# A minibinder for a bacterial flavin reductase-like protein

The target is a bacterial flavin reductase-like domain-containing protein.

Target sequence: MAVKKEISEALHRITHGVYVISTKHNNKINAMTAAWVARASFVPPLVTVAVGKTRYSHDLIKAGGVFAVNILGAEEIKTGKHFGLTTGRNVDKFRDVIYDTKITGSPILKDVIAWLDCKVISHHDTGDHTLFIGEVLDGGMLKDEEPIVYKKEVFFK

Starting binder sequence: MTLVELVLEYIKENPATEADVDDENPEIFMKAIKKFAKKKGIKLDKDDQTDAYDLLADYFVGFGA

Folding the sequences together gives this model.
Amino acid sequence: MAVKKEISEALHRITHGVYVISTKHNNKINAMTAAWVARASFVPPLVTVAVGKTRYSHDLIKAGGVFAVNILGAEEIKTGKHFGLTTGRNVDKFRDVIYDTKITGSPILKDVIAWLDCKVISHHDTGDHTLFIGEVLDGGMLKDEEPIVYKKEVFFK
Amino acid sequence: MTLVELVLEYIKENPATEADVDDENPEIFMKAIKKFAKKKGIKLDKDDQTDAYDLLADYFVGFGA
Repeated sequence: MAVKKEISEALHRITHGVYVISTKHNNKINAMTAAWVARASFVPPLVTVAVGKTRYSHDLIKAGGVFAVNILGAEEIKTGKHFGLTTGRNVDKFRDVIYDTKITGSPILKDVIAWLDCKVISHHDTGDHTLFIGEVLDGGMLKDEEPIVYKKEVFFK
Repeated sequence: MTLVELVLEYIKENPATEADVDDENPEIFMKAIKKFAKKKGIKLDKDDQTDAYDLLADYFVGFGA
């Protein structure tokens, strides 16, 4: 399923921030670092996240119907590495992490610049991903920092 | 050796690996990384293999969620 090289290079020119998407279903929480987050509406305030179907969080978000967007700046790269590169479905990624909850129960991380607590209102199959559309129920600013732009060399050496 | 390190080493030794990012057939890479790990004395269960595939995808496509 190789994409034509020129198309692949053009796709990589789409810039992304870096986020930690957290979720809850029953007594299970998880989070994963993600870049495919975008706004989708002013009123109501809607955001999207595309989540790969192989990801552990995919099924949790789909079943739980909730997620939070934790927005990262340059000072939170370690947080992004932790949630993006720690592997193991039985590993508690939150063992040494301080977090809060607001409306949905999805973890709101403390070491982030801003957060959005979301209820899934719809989801759409895009093939290798599910596109979740979430209504923002609550949100806040935690730090006066600029968000970072995703770069592979920051996260993969 | 972490799973991230294993996957990065695999990519170095198999430079054509980008074609293995295929969510319809992730088991192709999963079998390959299992065999690669075995040569290094590392045993990967099915969940490790899936996580390795996700890391491969993240490497080539970015954190595509």

All structures and effects described here are computational predictions, and none comes from experiment.

## The first helix and the long loop

In trial 1, Leu3Glu, Glu18Met and Tyr53Ala, applied to the starting binder, yield a predicted binder of about equal strength. Glu3, in the first helix, hydrogen-bonds to target Thr87 where leucine rested against it. Met18 gives up a faint touch on target Ser8, and Ala53 loses the tyrosine's contact with target Thr54. Binder Glu24 gains hydrogen bonds to target Ser8 and His12, so gains and losses may cancel. The starting design remains the running best.

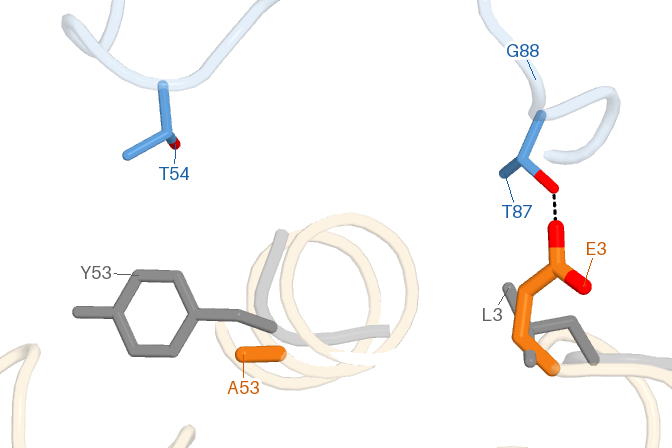
Leu3Glu and Tyr53Ala near target Thr54, Thr87 and Gly88, with old side chains gray, new ones orange and target residues blue. Throughout, dashed lines are the polar contacts of just the one model drawn; the description keeps to bonds found in a majority of the models.

In trial 2, it seems that Ala16Val and Ala19Glu, placed in the running best, are unfavorable to predicted binding. Neither loop alanine has a steady target contact, yet the variant cannot be placed reliably on the target. The contacts do not explain this, and both alanines stay.

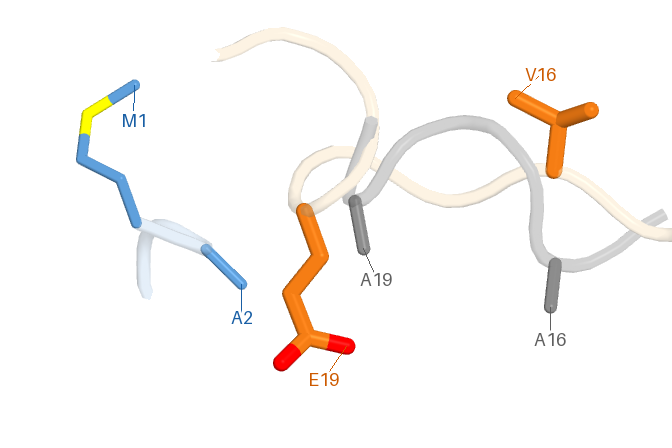
Ala16Val and Ala19Glu, laid onto the earlier design's pose, near target Met1 and Ala2.

In trial 3, the Asp23Trp and Asp58Ser variant is predicted to be far better able to bind the target. Binder Asp23 sat close to target Asp128, setting one negative charge against another. Tryptophan removes that charge and lies against target Asp128 and His129. In the third helix, Ser58 trades a salt bridge with target Arg55 for a hydrogen bond and still touches target Phe156. Relief of repulsion is a plausible cause, though the mutations are not tested separately. Both enter the running best.

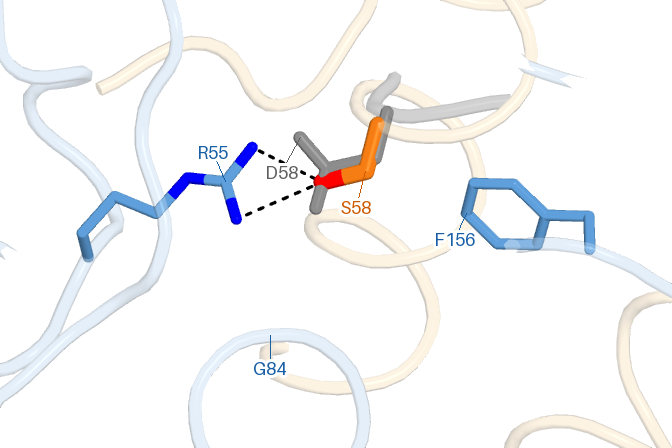
Asp58Ser with target Arg55, Gly84 and Phe156.

## The third helix and the tail

The computed binding call for trial 4, Tyr59His with Phe63Thr, is a large loss. Binder Tyr59 lies against target Lys152 and Phe156. Binder Phe63, in the C-terminal tail, occupies a pocket lined by target Thr33, Ala34, Gly84, Leu85, Tyr150, Phe155 and Phe156. The variant has no dependable binding pose, perhaps because both replacements are more polar and suit these largely nonpolar surfaces poorly. Neither is kept.

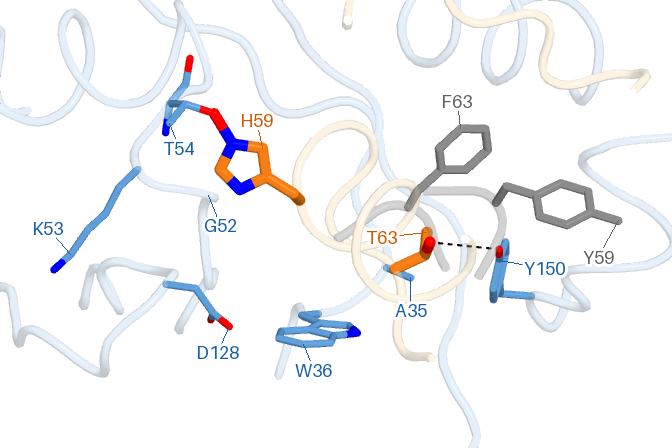
Phe63Thr and Tyr59His with target residues including Ala35, Trp36 and Tyr150.

In trial 5, Glu18Asp, Asp51Ile and Gly62Ser are predicted to yield a much looser binder. In the running best, Glu18 hydrogen-bonds to target Ser8 and His12, Asp51 sits against target Thr87, and Gly62 grazes target Tyr150. A shorter acid may not reach its partners, isoleucine puts a nonpolar group beside a polar target loop, and serine restricts the tail's backbone. With no trustworthy pose, these remain guesses, and all three are dropped.

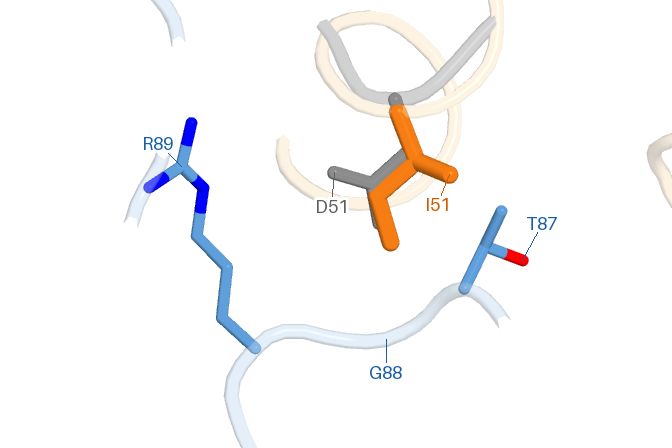
Asp51Ile, laid onto the earlier design's pose, beside target Thr87, Gly88 and Arg89.

Trial 6 combines Leu8Glu, Glu18Leu and Asp51Met, which appear strongly unfavorable to modelled binding. Binder Leu8 only brushes target Phe156 and Lys157, but a charge here might disturb the first helix. Leucine at 18 cannot make the glutamate's hydrogen bonds, and methionine at 51 removes an acid near target Arg89. The placement of the binder becomes uncertain, and the running best stands.

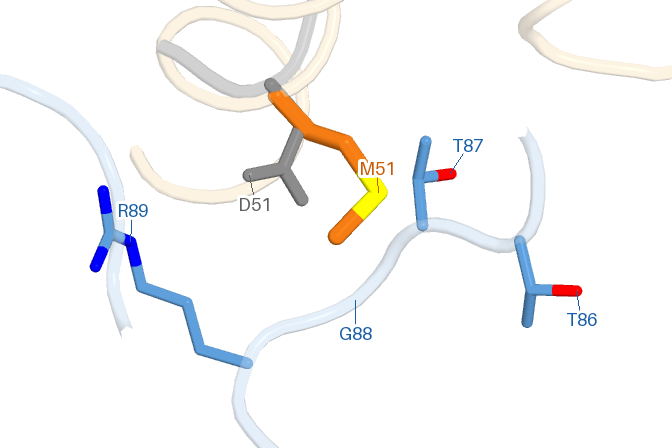
Asp51Met, laid onto the earlier design's pose, beside target Thr86, Thr87, Gly88 and Arg89.

In trial 7, Leu8Gln with Asp51Asn is expected to leave the binder far less able to bind. Gln8 still skims target Phe156 and Lys157, and Asn51 still meets target Thr87. Elsewhere, binder Asp47 loses close contact with target Arg89, as does binder Trp23 with target Asp128. Asparagine keeps aspartate's shape without its charge, so the charge may matter, but Gln8 could equally be responsible. Both are discarded.

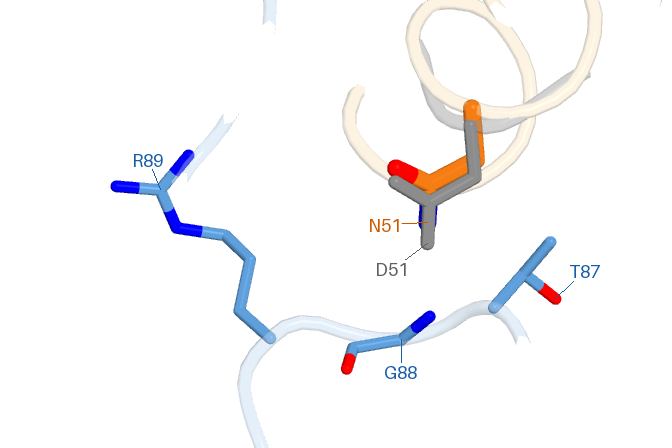
Asp51Asn beside target Thr87, Gly88 and Arg89.

For trial 8, Phe63Tyr with Ala65Gln, the predicted call is a large loss. Tyrosine adds a hydroxyl to the ring that sits in the target's pocket, while glutamine replaces a small terminal residue resting on target Trp36. No convincing complex emerges. The pocket may lack room or a partner for the hydroxyl, or the tail's end may resist a longer side chain. The running best is unchanged.

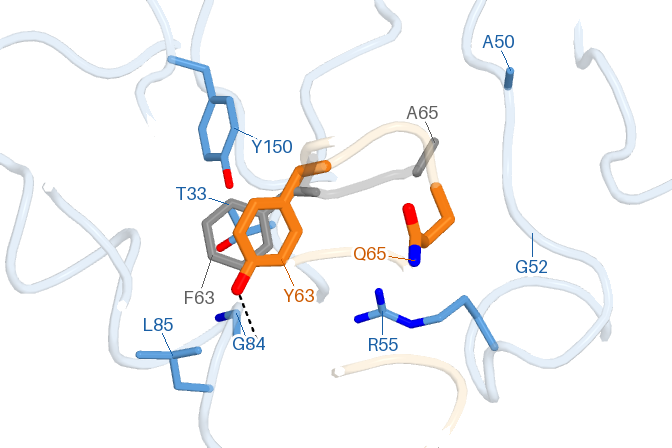
Phe63Tyr and Ala65Gln with target residues including Thr33, Arg55, Leu85 and Tyr150.

## Around target Asp128, Thr54 and Arg89

In trial 9, Trp23Tyr and Thr50Ile yield a looser binder in the prediction. Tyr23 only grazes target Asp128, whereas tryptophan covered both it and His129. Ile50, in the third helix, makes firmer contact with target Thr54 than threonine did, but binder Glu18 loses its hydrogen bond to target His12. A weaker hold by the long loop may outweigh the new contact, and neither mutation is adopted here.

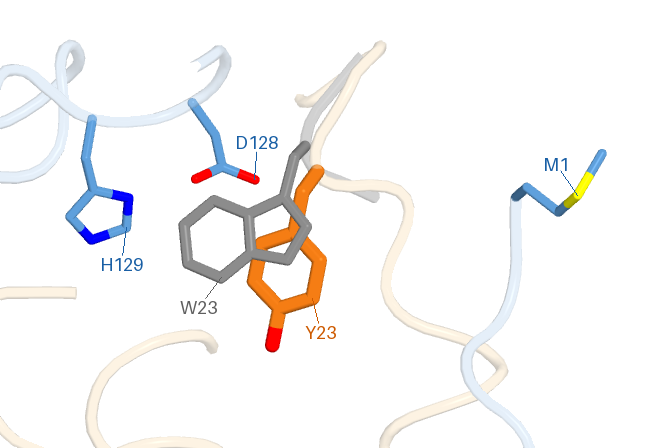
Trp23Tyr with target Met1, Asp128 and His129.

In trial 10, Leu3Thr and Asp54His seem, by computation, highly unfavorable to binding. Binder Leu3 has only a light touch on target Thr87. Binder Asp54 is much more involved, hydrogen-bonding to target Thr54 and nestling against target Arg55. The variant finds no reliable pose. Replacing a small acid with a bulkier ring beside an arginine is a likely cause, though Thr3 may contribute. Both are set aside.

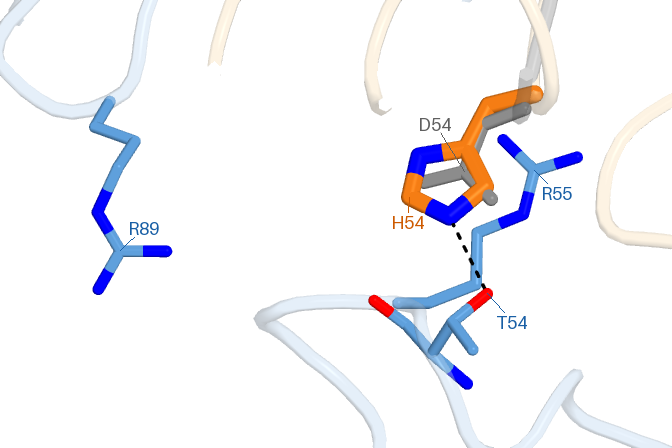
Asp54His with target Thr54, Arg55 and Arg89.

In trial 11, the Glu24Leu and Asp51Glu variant is predicted to be less able to bind. The longer Glu51 keeps its charge and its contact with target Thr87, and adds hydrogen bonds to the backbone of target Gly88 and Arg89. In the loop, however, Leu24 loses the glutamate's contact with target Met1, and binder Glu18 lets go of target Ser8 and His12. The cost may therefore lie in the loop. Neither mutation carries forward.

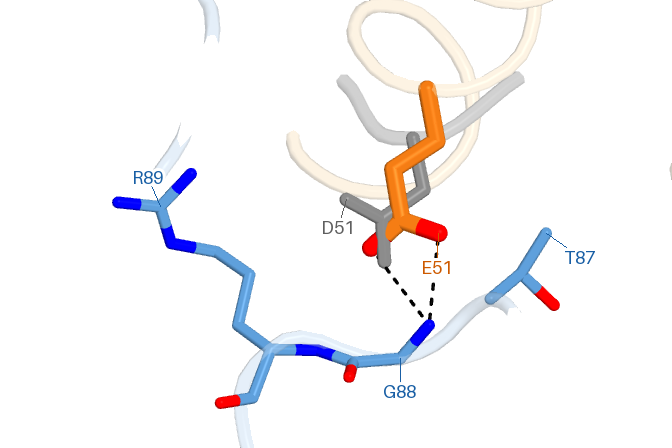
Asp51Glu beside target Thr87, Gly88 and Arg89.

## Around target His12, Trp36 and Leu85

The predicted call for trial 12, Asp20Glu with Val61Phe, is a gain. Binder position 20 has no steady target contact before or after. At the end of the third helix, Val61 leaned on target Trp36, whereas Phe61 lays its ring against target His12 and hydrogen-bonds to Trp36 through its backbone. Binder Leu8 also settles against target Phe156. The contacts point to the new ring, without isolating it, and both mutations join the running best.

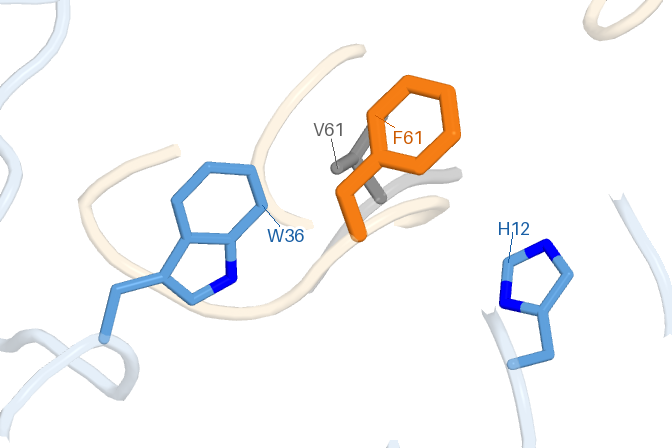
Val61Phe with target His12 and Trp36.

In trial 13, Leu3Thr and Leu55His give a much looser binder in the model. Thr3 keeps the leucine's contact with target Thr87. Binder Leu55 lay against target Leu85 and Thr87, and His55 still touches the first while hydrogen-bonding to the second. Binder Val4 shifts from target Leu85 to Phe156. A hydrogen bond may be poor compensation for placing a polar ring against leucine, although Thr3 again clouds the reading. Both leucines stay.

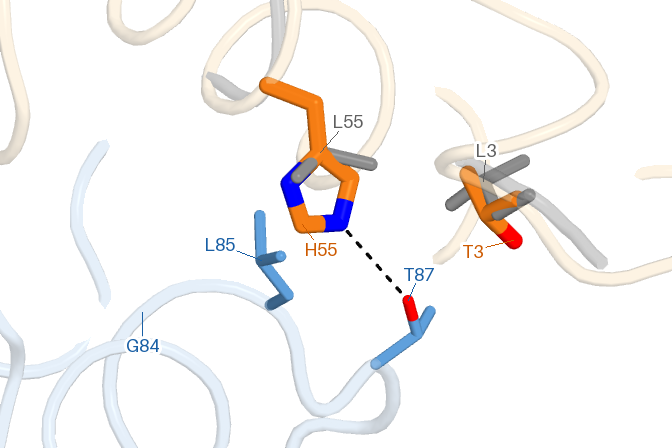
Leu55His and Leu3Thr with target Gly84, Leu85 and Thr87.

In trial 14, Val4Pro and Ala65Ile appear very unfavorable to predicted binding. Pro4 retains only a trace of the valine's contact with target Leu85, and proline may also distort the first helix. Ile65 stays on target Trp36 and adds contact with target His129, while its backbone hydrogen bond moves from His129 to target Arg55. Either the weakened nonpolar contact or a crowded tail could be responsible, and neither mutation is kept.

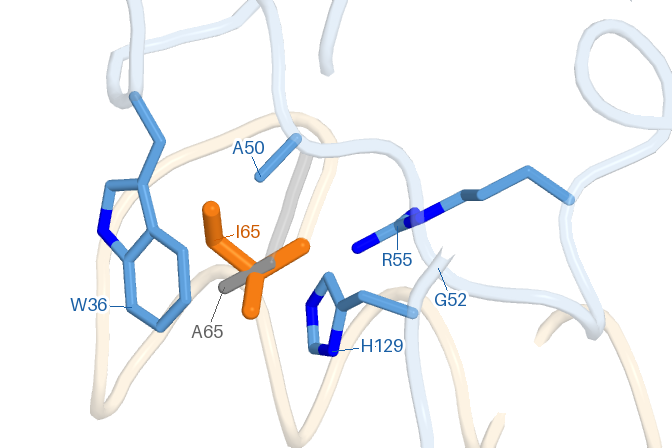
Ala65Ile with target Trp36, Ala50, Gly52, Arg55 and His129.

## The tail and its neighbors

In trial 15, the Pro15Gly, Lys39Ser and Phe63Pro variant is expected to be better able to bind. Binder positions 15 and 39 make no steady target contact in either form. Pro63 gives up the phenylalanine's reach to target Gly84, Leu85 and Phe156, but fits against target Thr33, Ala34, Ala35, Tyr150 and Phe155 and keeps the backbone hydrogen bond with Ala35. Proline is nonpolar, unlike the hydroxyl-bearing threonine and tyrosine tried earlier, and it may stiffen the tail in a useful shape. The credit cannot be divided, and all three enter the running best.

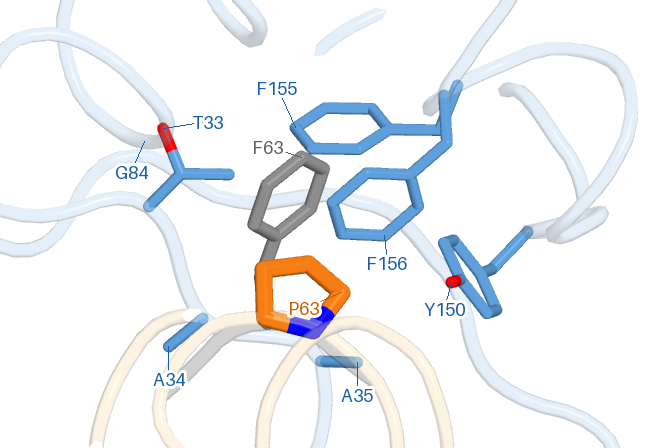
Phe63Pro with target Thr33, Ala34, Ala35, Gly84, Tyr150, Phe155 and Phe156.

The modelled call for trial 16, Glu18His with Phe61Trp, is a large loss. His18 keeps the hydrogen bond to target Ser8 and touches target Glu9 and His12, but loses the glutamate's hydrogen bond to His12. Trp61 spreads beyond target His12 onto Ser8, Leu11 and Trp36. Broader contact does not help here, possibly because two enlarged side chains crowd the same target helix. The running best holds.

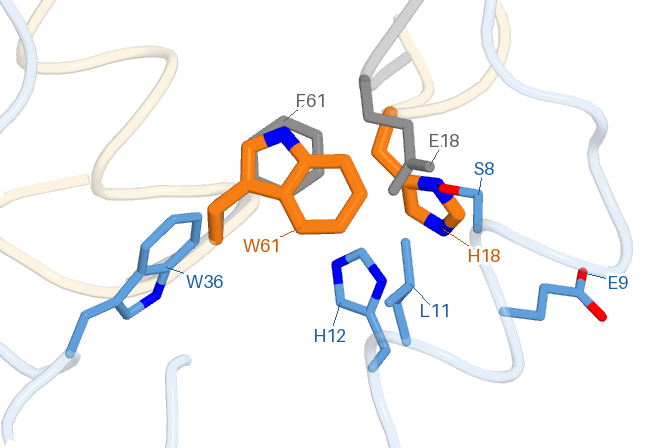
Phe61Trp and Glu18His with target Ser8, Glu9, Leu11, His12 and Trp36.

In trial 17, Leu55Arg, Ala57Met and Gly64Asn are predicted to yield a far looser binder. Arginine brings a charge to the spot facing target Leu85 and Thr87, and methionine adds bulk where alanine just brushed target Arg55. Binder Gly64 forms backbone hydrogen bonds with target Thr33 and Gly52, a close approach that may leave no room for a side chain. The variant has no well-defined pose, and all three are dropped.

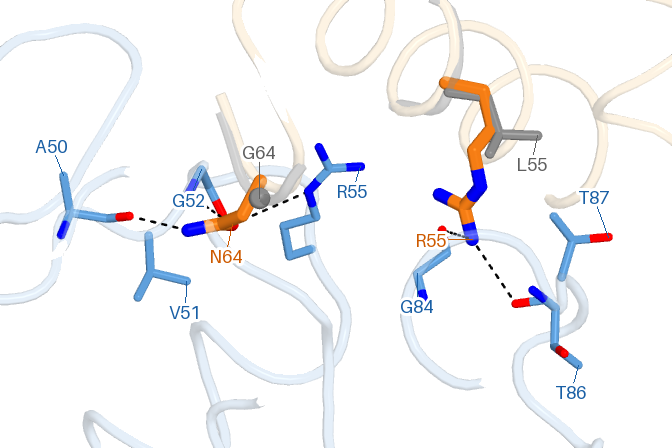
Gly64Asn and Leu55Arg with target residues including Gly52, Arg55, Gly84 and Thr87.

## The edges of the interface

In trial 18, it seems that Leu3Phe and Phe61Tyr are unfavorable to computed binding. Phe3 rests on target Thr87 as leucine did, and Tyr61 preserves both the contact with target His12 and the backbone bond to target Trp36. Binder Asp47 loses its salt bridge with target Arg89, but the contacts at the mutated sites do not explain the result. Neither is retained.

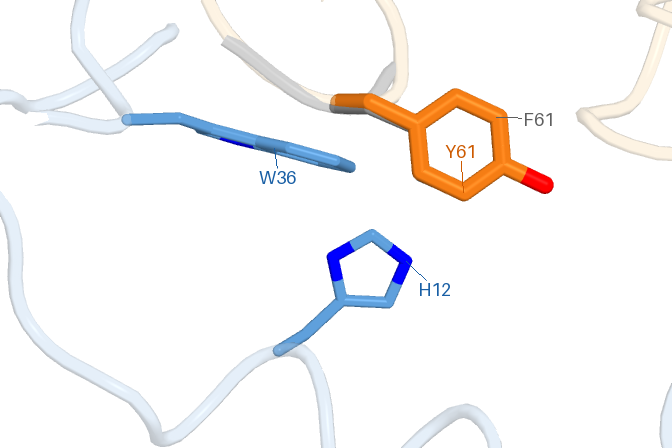
Phe61Tyr with target His12 and Trp36.

In trial 19, Val4Leu, Trp23Tyr and Pro26Ile are predicted to leave the binder better able to bind. Leu4 keeps the valine's contacts with target Leu85 and Phe156, perhaps filling the space more fully. Tyr23 lies against target Lys53, Thr54 and Asp128, where tryptophan met only Asp128. Ile26, in the second helix, lightly touches target Thr54, which proline did not steadily reach. Trp23Tyr was part of a predicted loss in trial 9, so its value may depend on its surroundings. All three are kept.

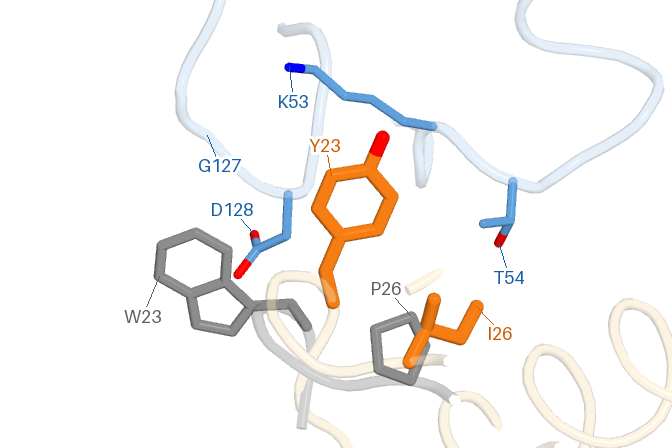
Trp23Tyr and Pro26Ile with target Lys53, Thr54, Gly127 and Asp128.

## What this target wants from a binder

The best design overall comes from trial 19, with a confidently modelled interface and far better predicted binding than the start. It carries Val4Leu, Pro15Gly, Asp20Glu, Asp23Tyr, Pro26Ile, Lys39Ser, Asp58Ser, Val61Phe and Phe63Pro.

Final binder sequence: MTLLELVLEYIKENGATEAEVDYENIEIFMKAIKKFAKSKGIKLDKDDQTDAYDLLASYFFGPGA

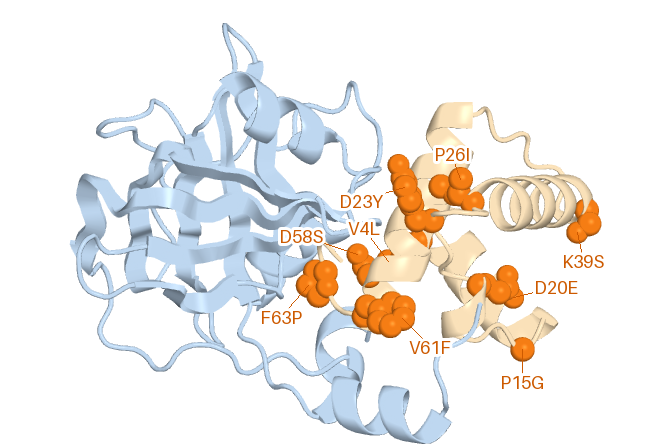
The final complex, with the target pale blue, the binder pale orange and side chains that differ from the start as orange spheres.

Every trial changes several residues, so preferences at single positions are inferences. The predictions favor a compact tail, with proline or phenylalanine at binder position 63 in the pocket by target Tyr150 and Phe155, then Gly64 and Ala65 making backbone hydrogen bonds. Just before it, they favor Phe61 against target His12 and Tyr59 against target Lys152 and Phe156.

Along the helices, they favor nonpolar side chains at binder positions 4 and 55 for target Leu85. They also favor the binder's acids Asp47 and Asp51 near target Arg89, and Asp54, with Ser58, near target Arg55. In the long loop, they favor Glu18 for target Ser8 and His12, and an uncharged aromatic ring at 23 beside target Asp128.

The predictions argue against an acid at binder position 23, polar replacements at 8, 55 or 63, removing the acids at 51 or 54, and enlarging 64, 65 or the phenylalanine at 61. Extra contacts alone are a poor guide, since several variants gain them and are still predicted to bind more weakly.